Biochemist: The target is a DUF7508 domain-containing protein from Actinomycetota, possibly just one domain of it: MGIRLDKPWERLDSDSVSSLQAQLGVYQVADGDGNVLSVGYAGARHPFGIRSALEHEIRLHGKKATLFRYEFTSNYRSRWDELLMLHLHDHGQLPDHQRDEEGRVGRLSPN

The starting design is an 83-residue minibinder: SRAERERQRRMAHYAAVISEIEEIARAGLSEARARRELAPYVRTVKILAPQDRELFERFRRRLRRMPGPVFELFRRMLRRALQ

Here is the predicted structure of the unmutated complex.
Amino acid sequence: MGIRLDKPWERLDSDSVSSLQAQLGVYQVADGDGNVLSVGYAGARHPFGIRSALEHEIRLHGKKATLFRYEFTSNYRSRWDELLMLHLHDHGQLPDHQRDEEGRVGRLSPN
Amino acid sequence: SRAERERQRRMAHYAAVISEIEEIARAGLSEARARRELAPYVRTVKILAPQDRELFERFRRRLRRMPGPVFELFRRMLRRALQ
Repeated sequence: MGIRLDKPWERLDSDSVSSLQAQLGVYQVADGDGNVLSVGYAGARHPFGIRSALEHEIRLHGKKATLFRYEFTSNYRSRWDELLMLHLHDHGQLPDHQRDEEGRVGRLSPN
Repeated sequence: SRAERERQRRMAHYAAVISEIEEIARAGLSEARARRELAPYVRTVKILAPQDRELFERFRRRLRRMPGPVFELFRRMLRRALQ
């Protein structure tokens, strides 16, 4: 059984991002209507954890990226796969720029 | 405490560096592609090292023992970056 990231959305702006603790974890980014634009993780390549990853997301999506939510975890790869699997199950496709993950994620067992 | 959480965070980060480089090693990349994939981890370690020198030295000792050409390349890249 997978556990969705169902936390309240937070406003994605420079103050929110700069105040984040520099930890590893997973996140979702959405537009103002709550449509998910990215389901991502911050791993070892992100020297400031989720803060670094969200800075990249802002560059990727521009002004569309208005909301985010996150979970700190050292098990970010397993949790990321879980969130992708749930998204694919719930929406029938991953966010546009992440569709190349569908083959891998489709082999995972939902719930 | 804040200090304990920051140390735990850095420990987890170093462990993640090792784990992710092991994944790169299993991919069987050419040296040129491996170098490109490794560069972000060199940057991560450069940022972490001055924050806690004892943890960095523990990481270096573990890294010295990691086998294979990808870890050898990473050690060379890191040594050059820290000069």

What does the site look like?

Structural biologist: It is mostly two target loops, Ala22 to Leu24 and Gly43 to Gly49, with Tyr41 on a strand and Tyr76 and Arg77 on a helix. The binder faces it with helices 1 and 2. Every structure and effect here comes from a computed prediction of the interface, not from measurement.

Biochemist: Each substitution goes into the best design so far, the reference. What does A16L do, in helix 1?

Structural biologist: It is expected to reduce affinity. Binder Ala16 fits against target Ala44 and Tyr76, whereas leucine only grazes them. Binder Val17 and Glu20 lose their hold on target Ala44, though binder Thr44 gains loop contacts. The extra bulk probably shifts the binder.

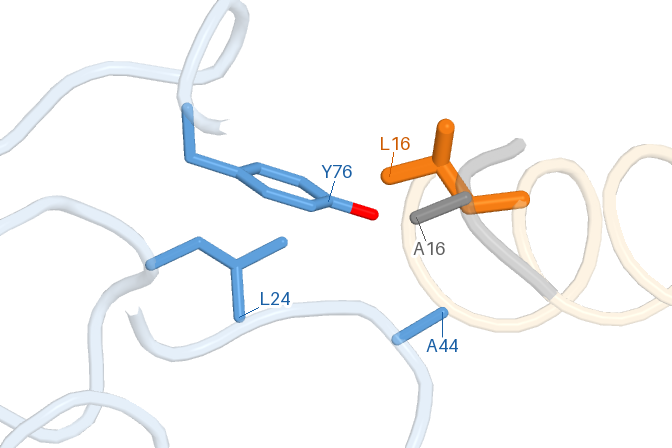
A16L near target Leu24, Ala44 and Tyr76, with the old side chain gray, the new one orange and target residues blue. The close-ups each come from a single predicted structure, whose polar contacts are dashed; the text counts only contacts that most of the models share.

Biochemist: And I47W, in helix 2?

Structural biologist: Predicted affinity is lower. Binder Ile47 rests on target Pro47 and Phe48, and with tryptophan the binder cannot be placed reliably. The indole may be too large for this nonpolar patch.

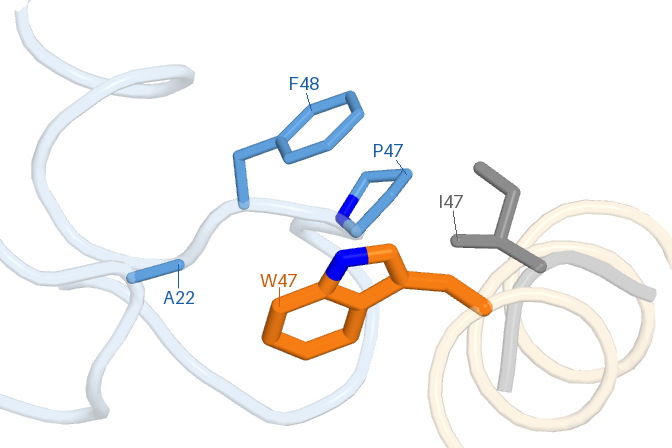
I47W near target Ala22, Pro47 and Phe48.

Biochemist: What about H13A, in helix 1?

Structural biologist: That design has lower predicted affinity. Binder His13 touches target Leu24, Ala44 and Pro47 and hydrogen-bonds to the backbone of target His46. Alanine only brushes the first two, apparently lacking both the reach and the polar group needed here.

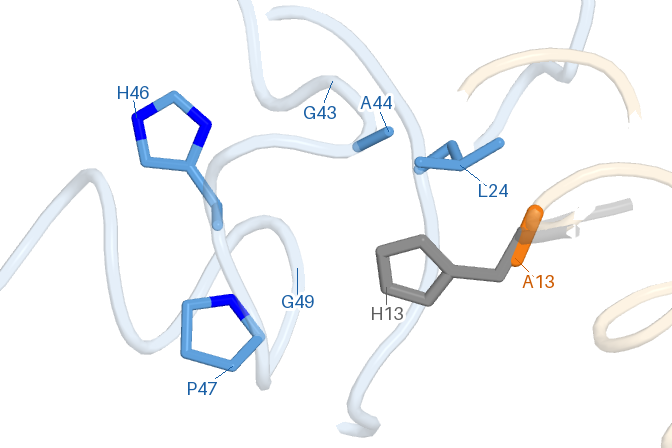
H13A near target Leu24, Ala44, His46 and Pro47.

Biochemist: E20K reverses a charge on the same helix. What happens?

Structural biologist: Predicted affinity is far lower. Binder Glu20 lies against target Ala44 and Tyr76, hydrogen-bonding to the former's backbone and to the tyrosine. Lysine leaves the binding mode uncertain. It cannot accept hydrogen bonds as a carboxylate does, and target Arg45 and Arg77 may repel it.

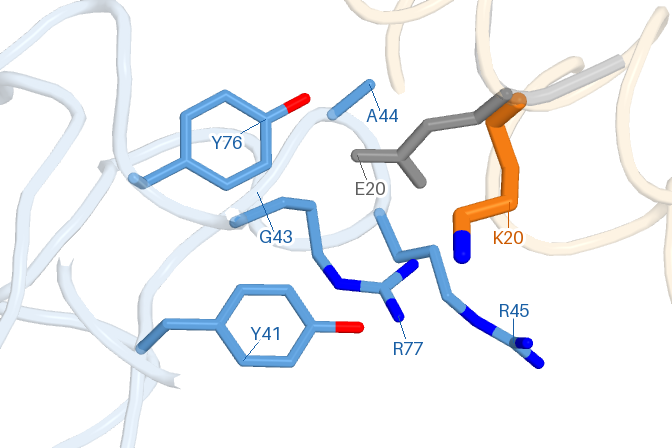
E20K laid onto the reference pose, near target Ala44, Arg45, Tyr76 and Arg77.

Biochemist: How does T44W fare, in helix 2?

Structural biologist: It is expected to reduce affinity sharply. Binder Thr44 hydrogen-bonds to the backbone of target Ala44, and no dependable complex emerges with tryptophan. A position so close to the target's main chain probably has little spare room.

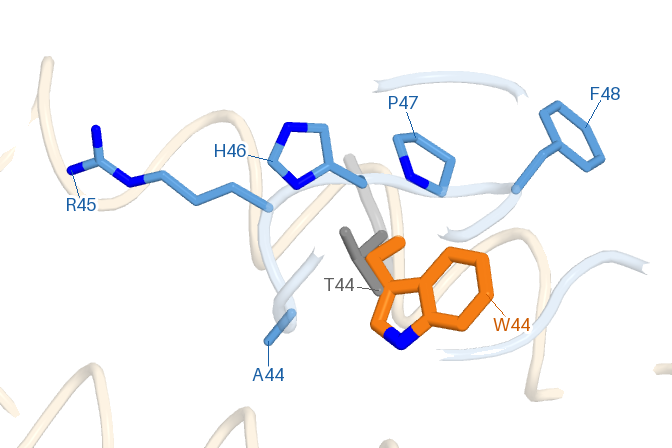
T44W beside the target loop from Ala44 to Phe48.

Biochemist: And Y41R, one turn back along that binder helix?

Structural biologist: Predicted affinity is much lower. Binder Tyr41 leans on target Ala44 and Arg45, while the arginine design has no trustworthy placement. Exchanging a ring for a positive charge beside target Arg45 is a plausible cause.

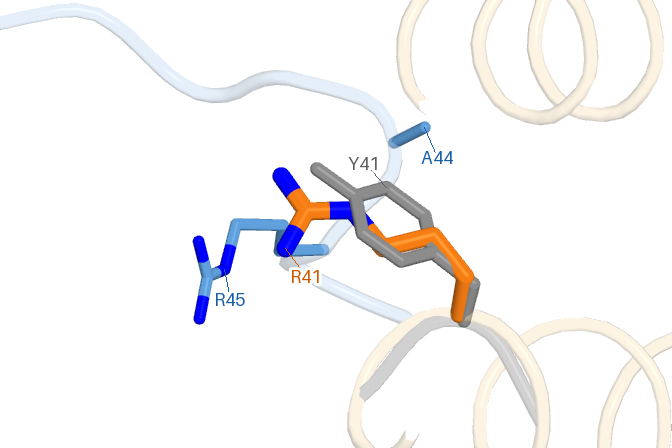
Y41R laid onto the reference pose, near target Ala44 and Arg45.

Biochemist: What does E20A do?

Structural biologist: It is expected to reduce affinity greatly. Alanine cannot reproduce glutamate's hydrogen bonds to target Ala44 and Tyr76, and the binder's position becomes uncertain. Losing the glutamate is thus costly even without adding a positive charge.

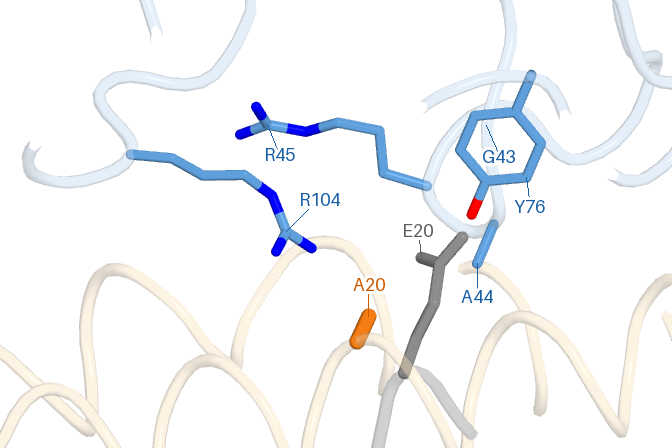
E20A near target Gly43, Ala44, Arg45 and Tyr76.

Biochemist: What about Y41Q?

Structural biologist: Predicted affinity is lower, though less severely than with arginine. There is no reliable structure to inspect, but neutral, polar glutamine may poorly replace the nonpolar surface that tyrosine offers target Ala44 and Arg45.

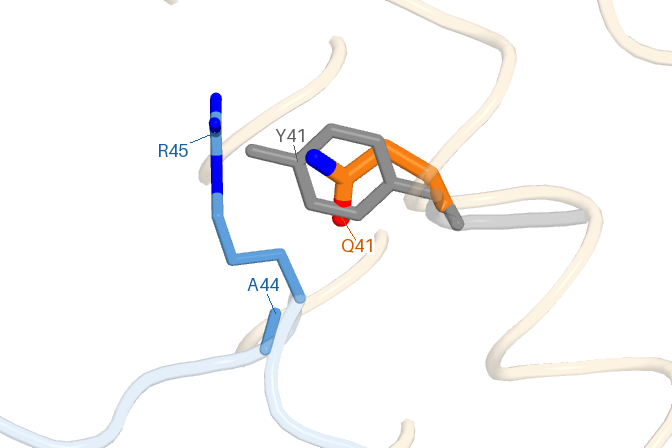
Y41Q near target Ala44 and Arg45.

Biochemist: The reference is still the starting design, then. How does R9I, in helix 1, compare?

Structural biologist: It is expected to enhance affinity, and this design becomes the reference. Arginine and isoleucine both sit against target Gln23, and binder His13 loses its contact with target Ala44, so the contacts don't explain the gain. Perhaps a compact, uncharged side chain suits this spot better.

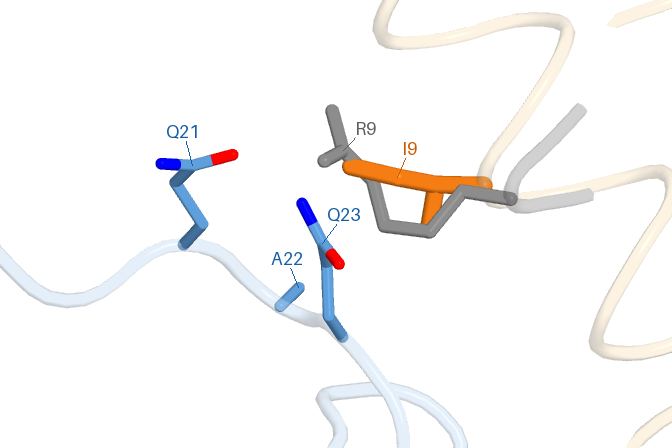
R9I near target Gln21, Ala22 and Gln23.

Biochemist: And I9E at that same position?

Structural biologist: Predicted affinity is lower, so binder Ile9 stays. Glutamate still touches target Gln23 and adds a hydrogen bond to it, while binder His13 slips off target Pro47. The new bond may not repay the cost of stripping water from a charged group.

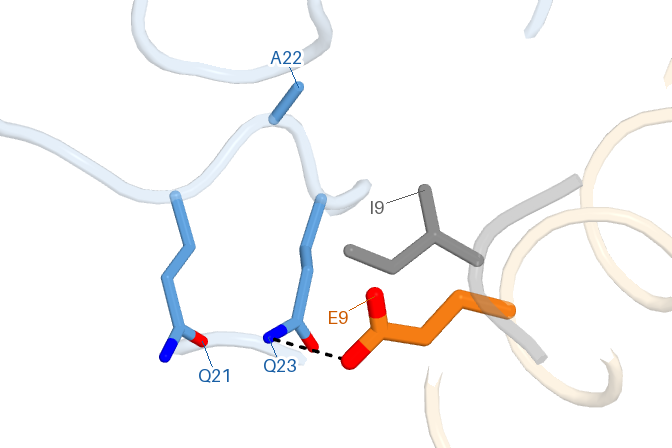
I9E near target Gln21, Ala22 and Gln23.

Biochemist: What comes of R33E, in helix 2?

Structural biologist: Predicted affinity is about the same, and the substitution is not kept. Neither side chain makes lasting contact with the target. Elsewhere, binder Glu37 gains a backbone hydrogen bond to target Arg45 and binder His13 loses touch with target Pro47, with no evident net effect.

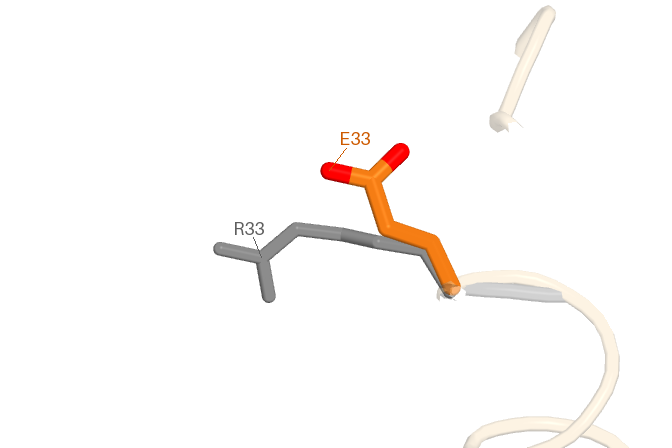
R33E with the old binder laid onto the new pose and no target residue close enough to draw.

Biochemist: And R5K, early in helix 1?

Structural biologist: It leaves expected affinity essentially unchanged, so the reference stands. Both side chains are positive and merely skim target Gln21, which fits a peripheral position.

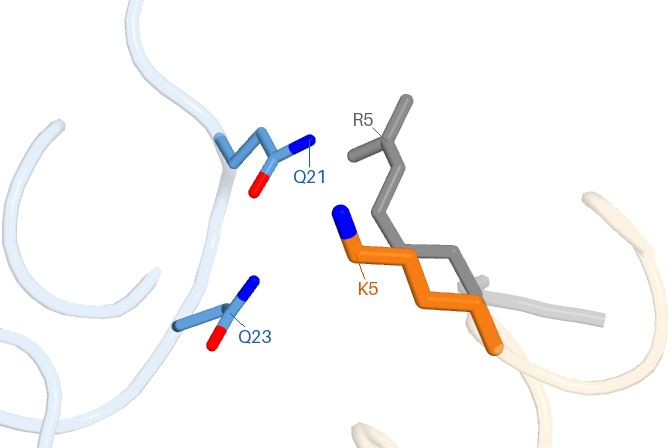
R5K near target Gln21 and Gln23.

Biochemist: What does A16G do?

Structural biologist: It is expected to reduce affinity. Glycine hardly reaches target Ala44 and Tyr76, where alanine's methyl group nestles, although binder Thr44 gains packing on target Ala44. Glycine may also loosen the helix. Taken with leucine, this suggests a space sized for alanine.

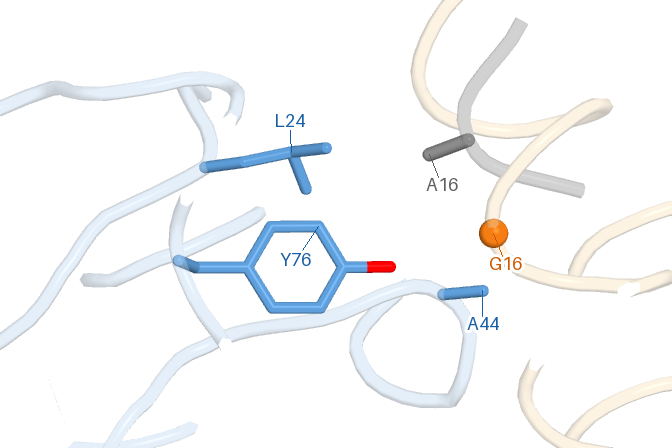
A16G near target Leu24, Ala44 and Tyr76.

Biochemist: How about H13E?

Structural biologist: Predicted affinity is far lower. In this reference, binder His13 lies against target Leu24 and Pro47 and hydrogen-bonds to the backbone of target His46 and Pro47. The glutamate design finds no convincing arrangement. A carboxylate lacks the ring and cannot donate hydrogen bonds, and its charge may sit badly against this loop.

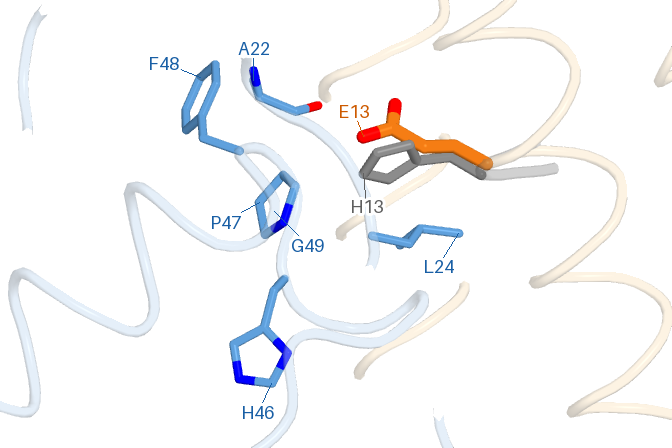
H13E near target Leu24, His46, Pro47 and Phe48.

Biochemist: And T44F?

Structural biologist: That substitution is expected to reduce affinity greatly. Phenylalanine removes the hydroxyl that can bond to the backbone of target Ala44 and adds a large ring. The complex is too uncertain to show which change matters more.

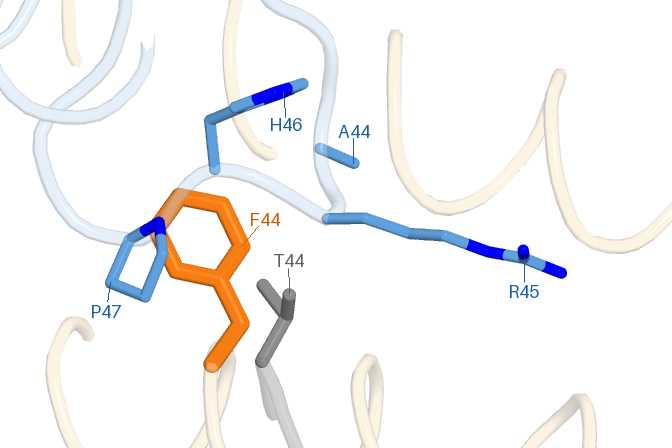
T44F near target Ala44, Arg45, His46 and Pro47.

Biochemist: What happens with I47F?

Structural biologist: Predicted affinity is much lower. Phenylalanine meets target Pro47 and Phe48 as isoleucine does. Binder His13 loses contact with target Pro47, but that also happens harmlessly with R33E, so the contacts don't account for the drop. Together with tryptophan, it suggests that aromatic rings fit poorly here.

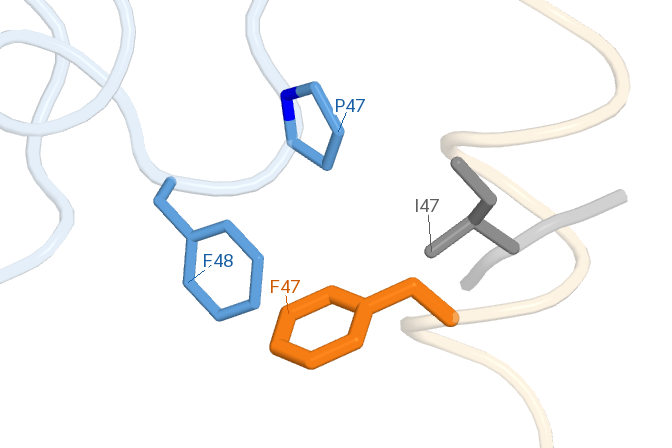
I47F near target Pro47 and Phe48.

Biochemist: How does T44Y compare?

Structural biologist: Expected affinity is far lower. Where threonine bonds to the backbone of target Ala44, tyrosine gives no credible binding mode. It does have a hydroxyl, but at the far end of a ring that is probably too bulky, like the other two aromatics.

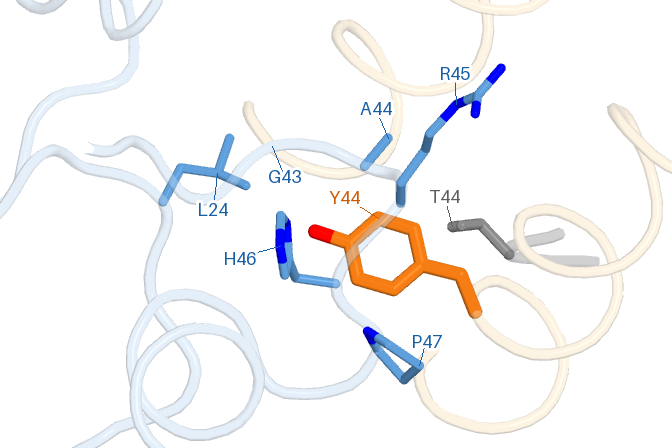
T44Y near target Leu24 and the loop from Gly43 to Pro47.

Biochemist: What does E20A do now that the binder carries Ile9?

Structural biologist: Predicted affinity is again far lower. Here binder Glu20 hydrogen-bonds to target Tyr76 and forms a salt bridge with target Arg77. Alanine can do neither, and the binder's placement is again doubtful, so the carboxylate seems important in both backgrounds.

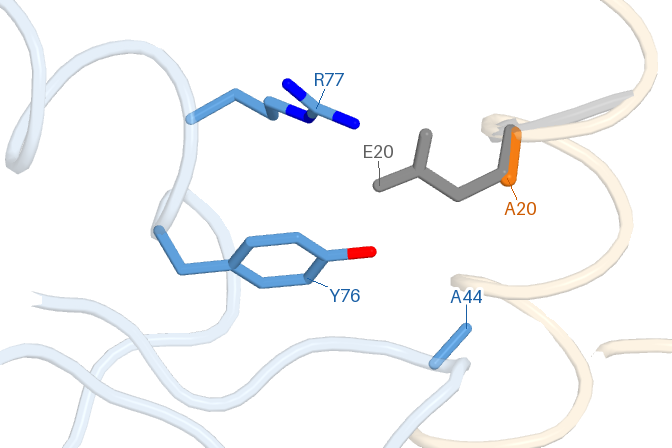
E20A laid onto the reference pose, near target Ala44, Tyr76 and Arg77.

Biochemist: And Y41I?

Structural biologist: It is expected to enhance affinity and is carried forward. Isoleucine keeps tyrosine's contact with target Ala44 but gives up target Arg45, which now forms a salt bridge with binder Glu20. Binder Thr44 gains packing on target Ala44, while binder His13 loses it on target Pro47. A smaller nonpolar side chain may free the arginine to pair, while preserving packing that glutamine or arginine supplies poorly.

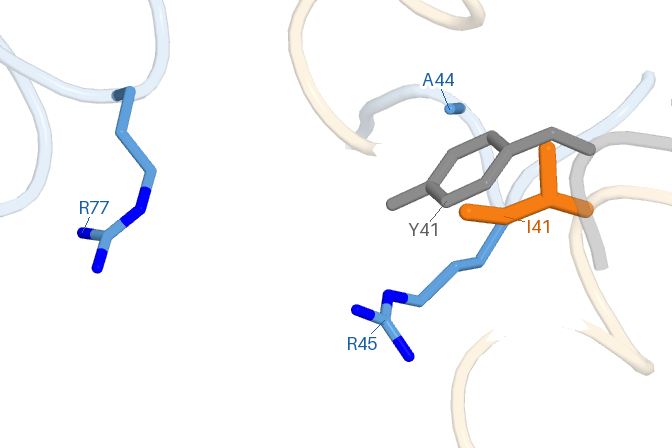
Y41I near target Ala44, Arg45 and Arg77.

Biochemist: Which design is best overall?

Structural biologist: R9I/Y41I, with a confidently modelled interface and far higher predicted affinity than the starting design. Its sequence is: SRAERERQIRMAHYAAVISEIEEIARAGLSEARARRELAPIVRTVKILAPQDRELFERFRRRLRRMPGPVFELFRRMLRRALQ

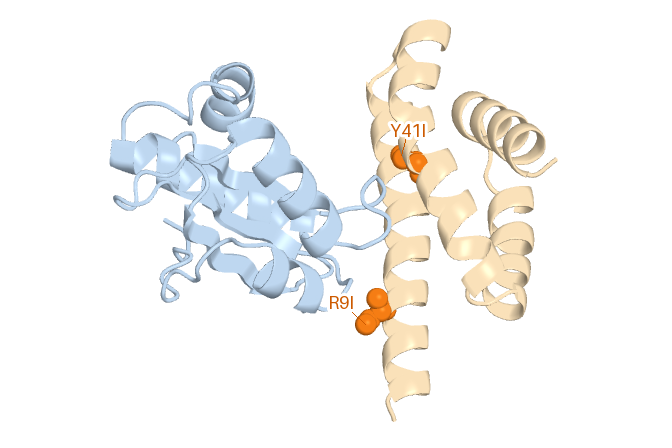
The whole final complex, with the target pale blue, the binder pale orange and the R9I/Y41I side chains as orange spheres.

Biochemist: So what does this target want from a binder?

Structural biologist: The predictions favor a close fit around target Ala44 and its loop. On binder helix 1, that means glutamate at 20 for target Ala44, Tyr76 and a nearby arginine, histidine at 13 for target Leu24 and the His46 backbone, and a small alanine at 16. At 9, isoleucine is preferred to arginine or glutamate against target Gln23.

On binder helix 2, they favor compact, branched side chains: isoleucine at 41 against target Ala44, threonine at 44 bonding to that residue's backbone, and isoleucine at 47 on target Pro47 and Phe48. Binder Glu23 pairs with target Arg77, and binder Glu37 and Pro40 engage target Arg45, though no substitution tests their worth.

The predictions argue against aromatic rings at binder positions 44 and 47, leucine or glycine at 16, arginine or glutamine at 41, and giving up His13 or Glu20. The substitutions at 5 and 33, which have little or no contact with the target, make no clear difference.